# Side-chain replacements in a minibinder against SixA

The binder covered a mostly loop-built surface of the phosphohistidine phosphatase SixA, where histidines and basic side chains lay among glutamates and nonpolar patches. All structures were models, and every effect on binding described here was calculated rather than measured.

Target sequence: MKVYLVQHAKPKPEEEDPQKPLSEQGRADAQKVAEFAKNIKVNKIQHSGKLRAQQTAEILGKLLGVEVVKADSLEPMADTQIWANRLEEQSEDVMLVGHLPHLAKLASQLLTQNQEKPVISFKQGGIVCLEKTERGWQVAWMVTPDLL

Starting 93-residue binder: SDEEIIEKAEDKLIKLIEDDRDKKVAEVIAEVMEEYEDDEDKLRAVAKAFLSIVFLMDPDDVEEIMRYIRKKIKNKKIRKILLAAYKELDGQA

The two are predicted to dock like this:
């Protein structure tokens, strides 16, 4: 079972647009990452509902050919244990588009059972692939826009 | 009590972070720190505690909050202490 954790791509600053949509650089980054990731198999892409996360998910969904839906508990300060429990209770591959610190704490909770232990340096527009194995959760791979 | 004031301020910061209110985050930090202006050890501790929450956020949010602190917060003592705490936390990363 694989989990794809996506930090939304670079948004416009609040001062420029209070809705914080993706910047031009953020859209370009998300497009590059989506092209890299286009053969990933998931049934849907779930996002926080924040415009920057939704737009990142929409770019990915277009390239992967899957639907994009809002899900609860993906906002920046969401309770980490909610998604940790959901991911432990199922075996289908999942793609989540969210925010810091929540994604970093979720990864730490899965990998180390301590959400406060920093183990992954997320990048905006990047993907972290975690895999659940018989040995527990492991990092399978990571990609960031600046590597592409 | 001091602990109650700090805890209520942290709860307010978390809500402002959820609502994408970076400018208001900076303003709340400064307002709370003004209550400790006569106690520099407490000011430094409070600044570090609040900026430790801020440093968990996305880099664009951190940058906007720090830009706002540099340009808009007029209390020079508070601004200096916040910038020193930022440098300390950044240098530890």
């Amino acid at each position: 079972m694989k989990v794809y954790l996506v930090q939304h791509a670079k948004p416009k600053p609040e001062e420029e647009d209070p809705q914080k949509p993706l910047s031009e650089q953020g859209r370009a980054d998300a497009q590059k990452v989506a092209e890299f990731a286009k053969n990933i198999k998931v049934n849907k892409i779930q996002h926080s509902g924040k415009l920057r996360a939704q737009q990142t998910a929409e770019i990915l969904g277009k390239l992967l050919g899957v639907e994009v839906v809002k899900a609860d508990s993906l906002e920046p300060m969401a309770d980490t244990q909610i998604w940790a429990n959901r991911l432990e209770e199922q075996s289908e591959d999942v793609m989540l588009v969210g925010h810091l610190p929540h994604l970093a704490k979720l990864a730490s909770q899965l990998l180390t059972q301590n959400q406060e232990k920093p183990v992954i340096s997320f990048k905006q527009g990047g993907i972290v692939c975690l895999e659940k194995t018989e040995r527990g959760w492991q990092v399978a791979w990571m990609v960031t826009p600046d590597l592409l | 009590s001091d602990e109650e004031i700090i805890e209520k301020a942290e709860d307010k910061l978390i809500k402002l972070i959820e609502d994408d209110r970076d400018k208001k985050v900076a303003e709340v930090i400064a307002e709370v720190m003004e209550e400790y202006e006569d106690d520099e050890d407490k000011l430094r501790a409070v600044a570090k505690a609040f900026l430790s929450i801020v440093f968990l956020m996305d880099p664009d949010d951190v940058e906007e909050i720090m830009r706002y602190i540099r340009k808009k917060i007029k209390n020079k003592k508070i601004r200096k202490i916040l910038l020193a705490a930022y440098k300390e936390l950044d240098g530890q990363a």

Each mutant was built on, and compared with, the best design so far, called the working design. Residues belong to the binder unless assigned to the target or SixA.

## Helices 1 and 3

Lys8→Ala shortened a helix 1 residue that had no steady contact with SixA. Predicted affinity was essentially unchanged. Alanine made no lasting contact either, as expected away from the interface.

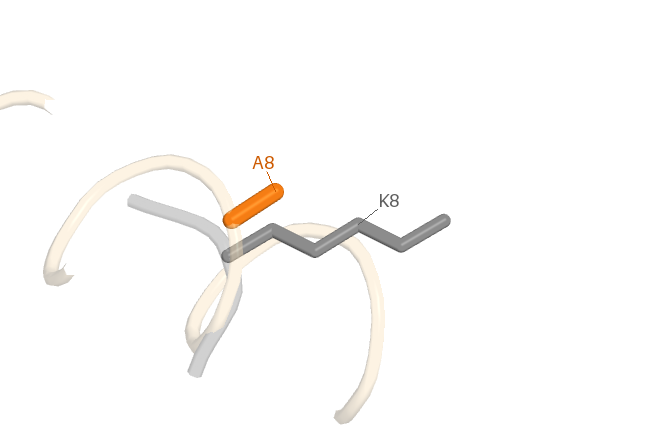
Lys8→Ala, with no target residue near enough to draw; close-ups show old side chains in gray, new ones in orange and target residues in blue. In every panel, a dashed line is a polar contact in that particular model; the text follows the consensus of the predictions, so the two can differ.

Leu56→Gly removed a helix 3 side chain that rested on target Pro101. The replacement was predicted to be neutral. Glycine only grazed target Leu100 and Pro101, suggesting that the leucine's packing contributed little.

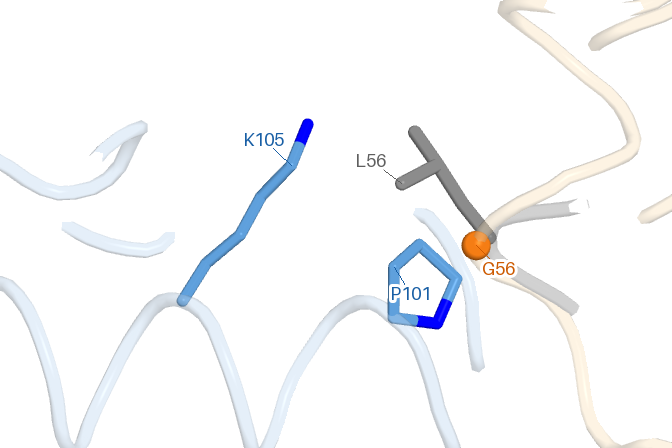
Leu56→Gly beside target Pro101 and Lys105.

Glu18→Ser changed a helix 1 residue that lay against target Glu75, Pro76 and Met77, with its charge close to that of Glu75. Its backbone hydrogen-bonded to target Lys50, and it also bonded to the Met77 backbone. By the model, binding was about as likely as before. Serine kept both bonds and the Met77 packing; relief from repulsion may have been offset by lost packing elsewhere.

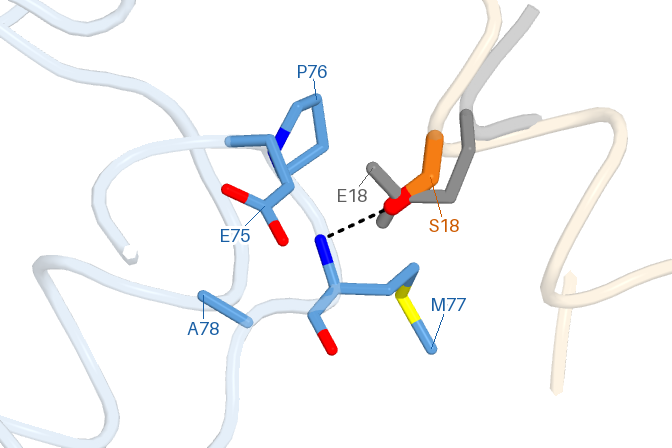
Glu18→Ser with target Glu75, Pro76, Met77 and Ala78.

Glu18→Leu put a nonpolar side chain at the same site. Predicted affinity decreased sharply, and the model could not place the binder reliably. Leucine's branched side chain cannot hydrogen-bond and may have fitted poorly beside the target's Met77 backbone.

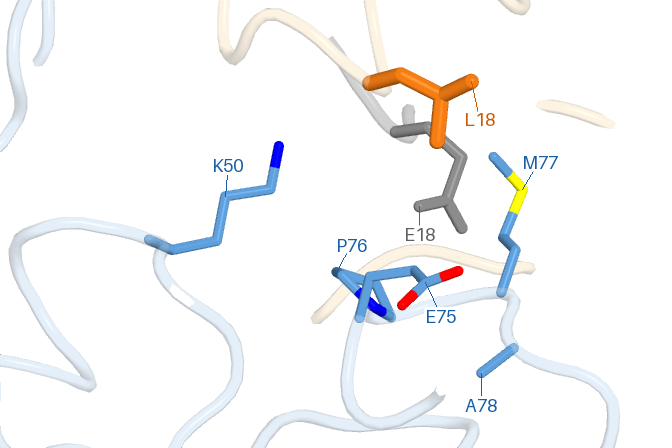
Glu18→Leu with target Lys50 and Glu75 through Ala78.

## The edges near target Glu14 and Pro101

Glu64→Met replaced a helix 4 acid that packed against target Pro13 and Glu14 and hydrogen-bonded to the backbone of Glu14 and Glu15, despite sharing Glu14's charge. Predicted affinity held steady. Methionine merely brushed target Pro13 and Glu15, so losing the bonds and losing the repulsion perhaps cancelled out.

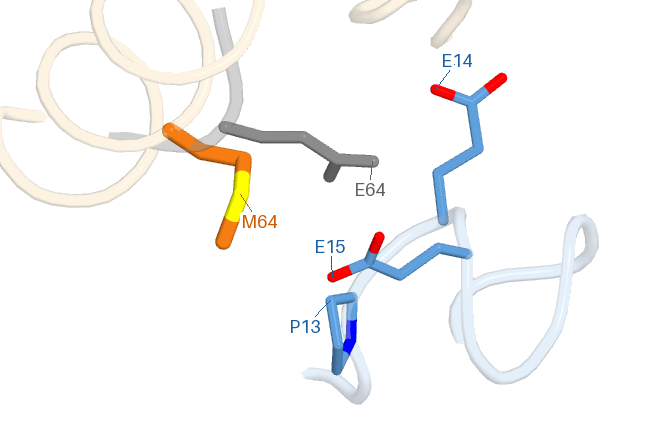
Glu64→Met with target Pro13, Glu14 and Glu15.

Leu56→Trp enlarged the side chain lying on target Pro101. The model found this mutant about equally likely to bind. Tryptophan also reached target Lys105, Glu116 and Pro118, but Asp58 lost its hydrogen bonds to target His8 and Leu100, possibly offsetting the wider contact.

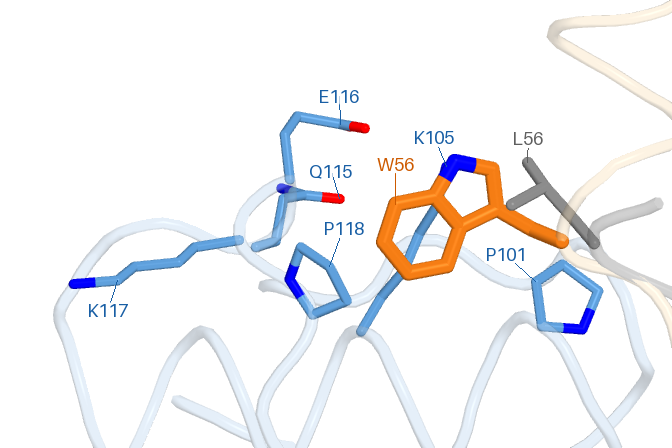
Leu56→Trp with target Pro101, Lys105 and Gln115 through Pro118.

Leu56→Arg brought a positive charge to that same nonpolar contact. The predicted effect was neutral. Arginine stayed on target Pro101 and formed a salt bridge with Glu116, while Asp58 shifted as in the tryptophan mutant. An exposed ion pair may be worth little in competition with water.

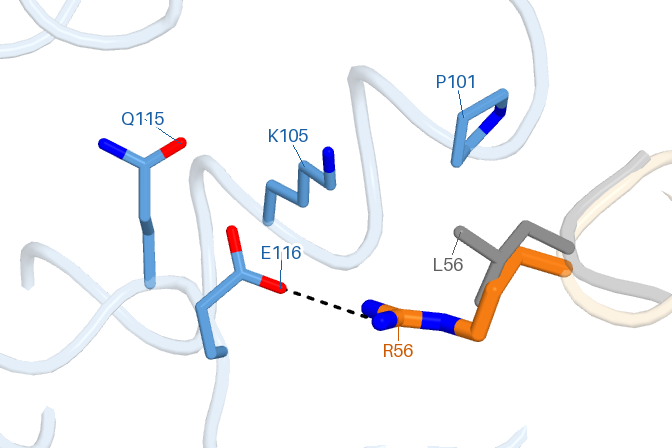
Leu56→Arg with target Pro101, Lys105, Gln115 and Glu116.

Glu64→Arg reversed the charge next to target Glu14. No appreciable change in affinity was predicted. Arginine gave up the backbone bonds and sat near target Lys20, apparently exchanging one repulsion for another.

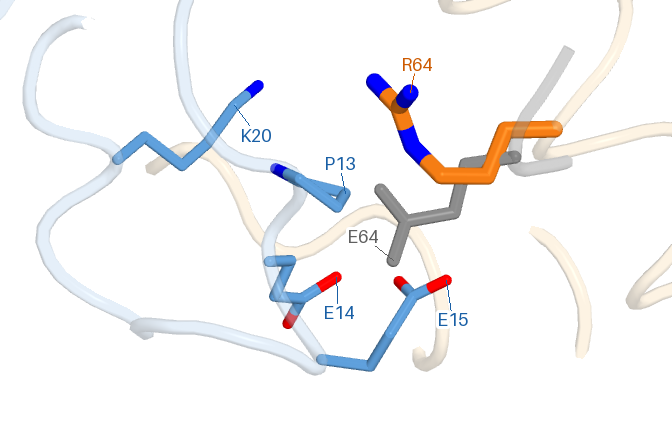
Glu64→Arg with target Pro13, Glu14, Glu15 and Lys20.

## The Met77 loop and the basic patch

Glu18→Asn substituted a shorter, neutral amide for the acid beside target Glu75 and Met77. Predicted affinity increased, and this mutant became the working design. Asparagine kept the bonds to target Lys50 and Met77 and packed against both Glu75 and Met77. Since serine and leucine also removed the charge, the gain probably required a polar group of suitable size as well.

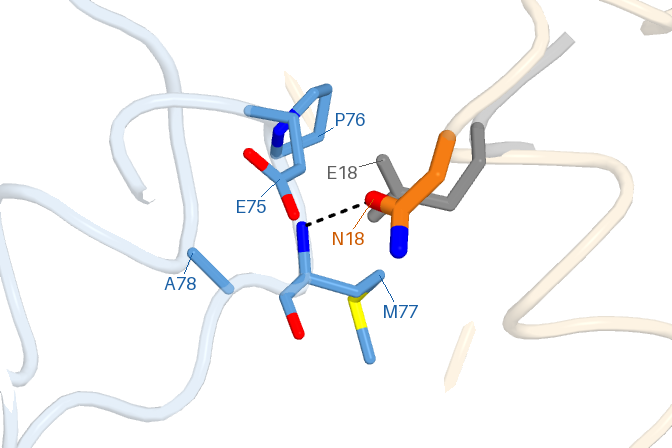
Asn18 in place of Glu18, near target Glu75, Pro76, Met77 and Ala78.

Asp61→Leu removed a helix 4 acid that formed a salt bridge with target Lys20. The replacement was predicted to be strongly deleterious, and no dependable binding arrangement emerged. A nonpolar group would likely leave this basic part of SixA without a charge partner.

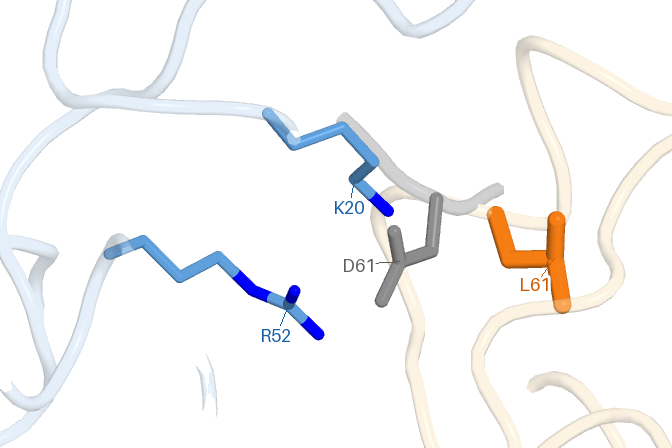
Asp61→Leu, overlaid on the working design's pose, with target Lys20 and Arg52.

## The His8 site and the surrounding helices

Asp58→Val altered a loop residue that hydrogen-bonded to target Gln7, His8 and the Leu100 backbone, and packed against His8 and Leu100. The mutant was far less likely to bind, by the model, which left its position on SixA uncertain. Valine is close to aspartate in size, but its side chain cannot accept hydrogen bonds.

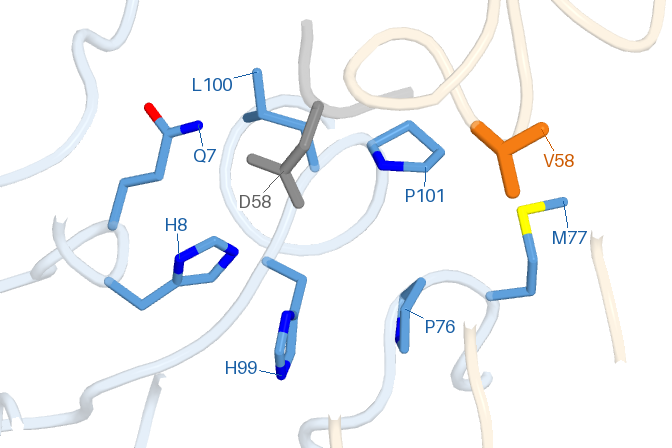
Asp58→Val, overlaid on the working design's pose, with target Gln7, His8, His99 and Leu100.

Asp58→Leu offered a longer nonpolar side chain to the same target residues. Predicted affinity dropped steeply, again without a trustworthy complex. Together, these mutants suggested that the site needs polar atoms, perhaps because the carboxylate stands in for the phosphate this enzyme recognizes.

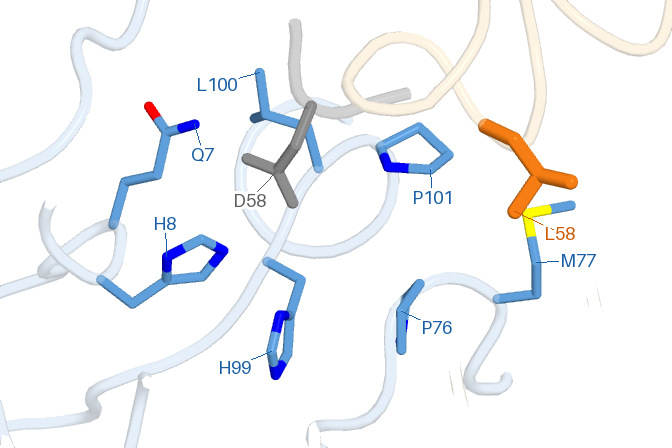
Asp58→Leu, overlaid on the working design's pose, with target Gln7, His8, His99 and Leu100.

Leu89→Val trimmed a helix 5 residue with no persistent target contact. It was predicted to be neutral. Valine likewise stayed clear of SixA.

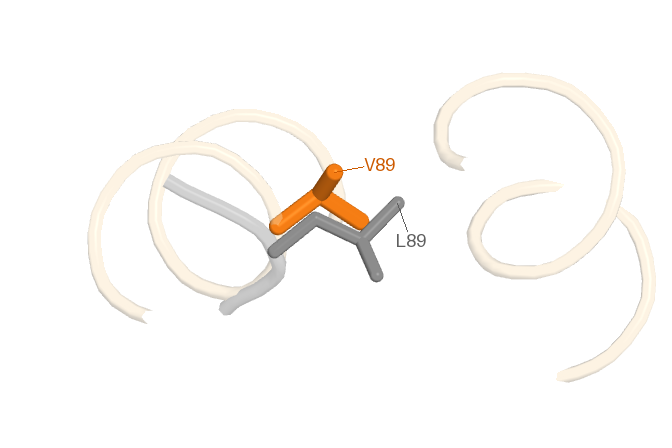
Leu89→Val, with no target residue close enough to show.

Leu56→Met placed a more flexible side chain against target Pro101. Predicted affinity stayed level. Methionine added contact with target Lys105, but this position appeared largely indifferent to size and charge.

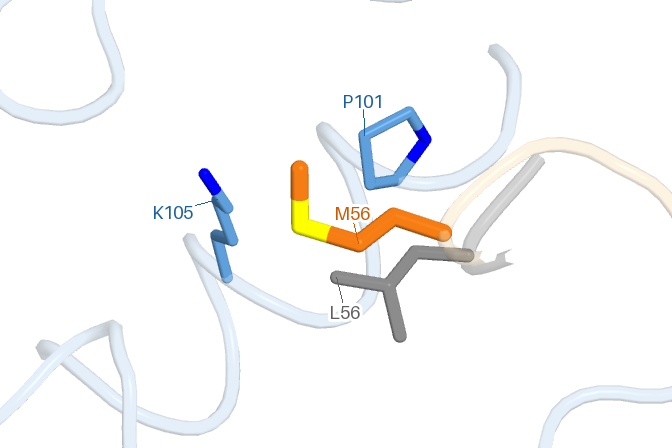
Leu56→Met with target Pro101 and Lys105.

Pro59→Leu changed the start of helix 4, where proline only lightly touched target Gln7 and Gln124. A large decrease in affinity was predicted, and the binder could not be docked with confidence. Such faint contacts did not explain the loss. Proline may have held neighboring Asp58 in position, or leucine may have been too bulky.

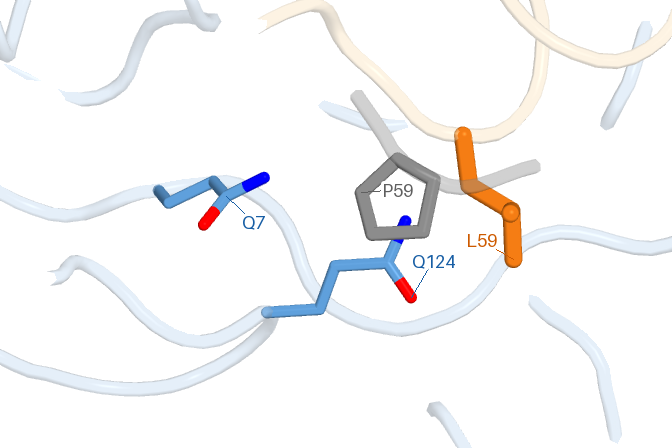
Pro59→Leu, overlaid on the working design's pose, with target Gln7 and Gln124.

## Helix 4 and the loop leading into it

Tyr68→Trp enlarged an aromatic residue that skimmed target Glu14 and Glu15. By the model, binding became neither more nor less likely. Tryptophan only brushed target Glu14, so the larger ring seemed to find nothing to pack against.

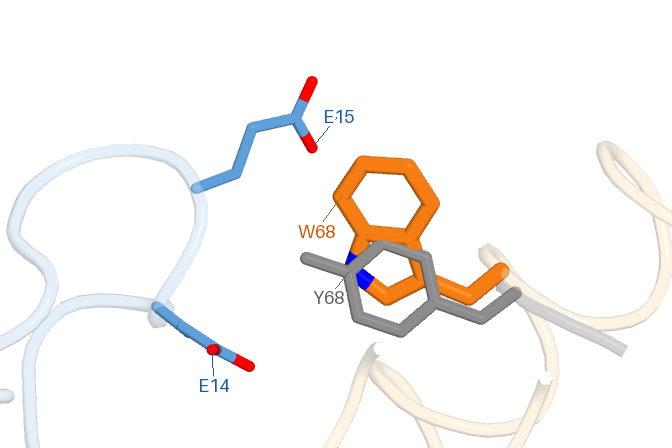
Tyr68→Trp with target Glu14 and Glu15.

Glu64→Asp shortened the acid that lay against target Pro13 and Glu14 and bonded to the Glu14 backbone. The replacement was predicted to be beneficial and joined Asn18 in the working design. Aspartate kept that bond, remained near Glu14's negative charge and gained a salt bridge with target Lys20. Asp60 also switched from target Lys10 to Lys20. The shorter acid probably suited Lys20 in a way that glutamate, methionine and arginine had not.

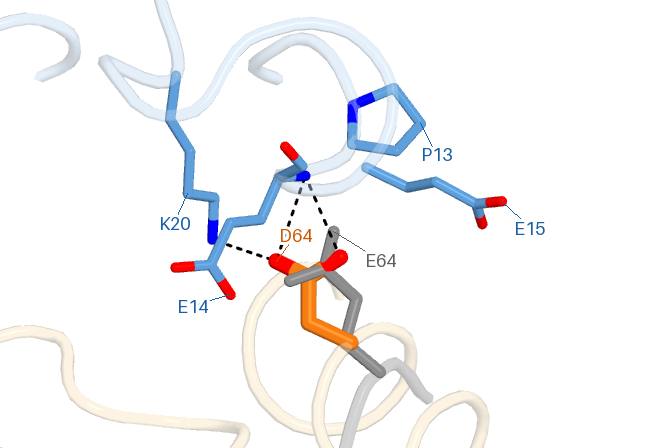
Glu64→Asp with target Pro13, Glu14, Glu15 and Lys20.

Met57→Leu changed a loop residue in slight contact with target Leu100 and Pro101. Predicted affinity increased, and the replacement was kept. Leucine also came near target Pro76 and Met77, but all its contacts were too light to explain the gain. Its less flexible side chain may have steadied the loop carrying Asp58.

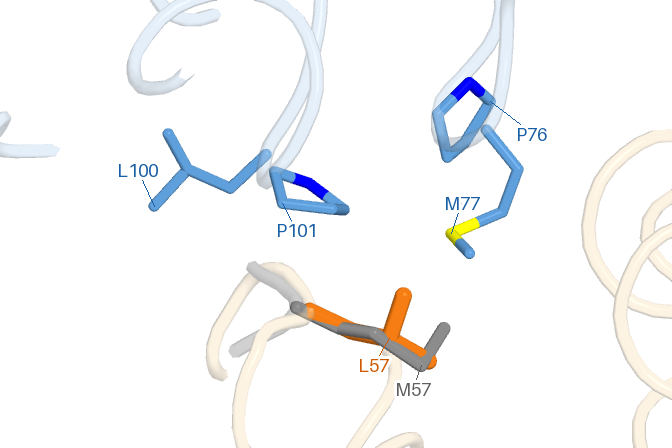
Met57→Leu with target Pro76, Met77, Leu100 and Pro101.

## The whole interface

The best design overall was Glu18→Asn/Met57→Leu/Glu64→Asp. Its modelled interface was confident, and it was predicted to be far more likely to bind than the starting binder.

Final sequence: SDEEIIEKAEDKLIKLINDDRDKKVAEVIAEVMEEYEDDEDKLRAVAKAFLSIVFLLDPDDVEDIMRYIRKKIKNKKIRKILLAAYKELDGQA

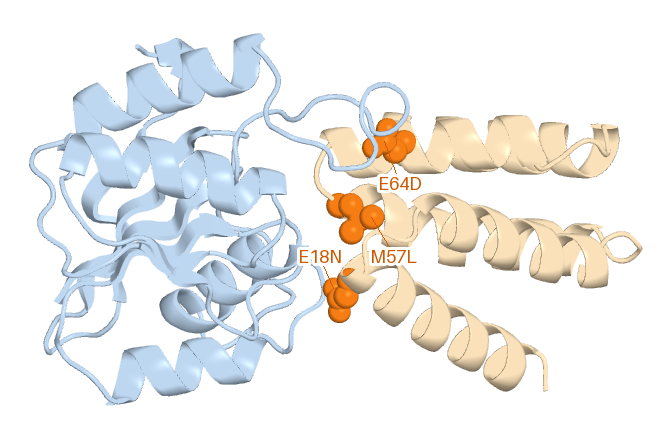
The final complex, with SixA in pale blue, the binder in pale orange and the side chains that differ from the start as orange spheres.

## What SixA wants from a binder

The predictions favored a polar, acidic center. Asp58 hydrogen-bonded to target Gln7, His8 and the Leu100 backbone, with Pro59 and Leu57 on either side. Asp60, Asp61 and Asp64 paired with target Lys20, and Asp20, Asp60 and Asp61 with target Arg52; Asp20 also reached target Lys50. Of these acids, only those at positions 58, 61 and 64 were probed by replacement.

Beside target Glu75 and Met77, the model preferred a compact, neutral hydrogen-bonding side chain, Asn18. Ile14 and Ile17 supplied nonpolar packing on target Met77, and Arg67 and Lys71 paired with target Glu15, although these roles were seen only in the modelled structures.

The predictions argued against leucine at positions 18, 59 and 61, and against either valine or leucine at 58. Extra bulk at 56 or 68 and trimming at 8 or 89 brought no predicted benefit. Short, well-placed polar groups at the center appeared to matter more than added contact at the rim.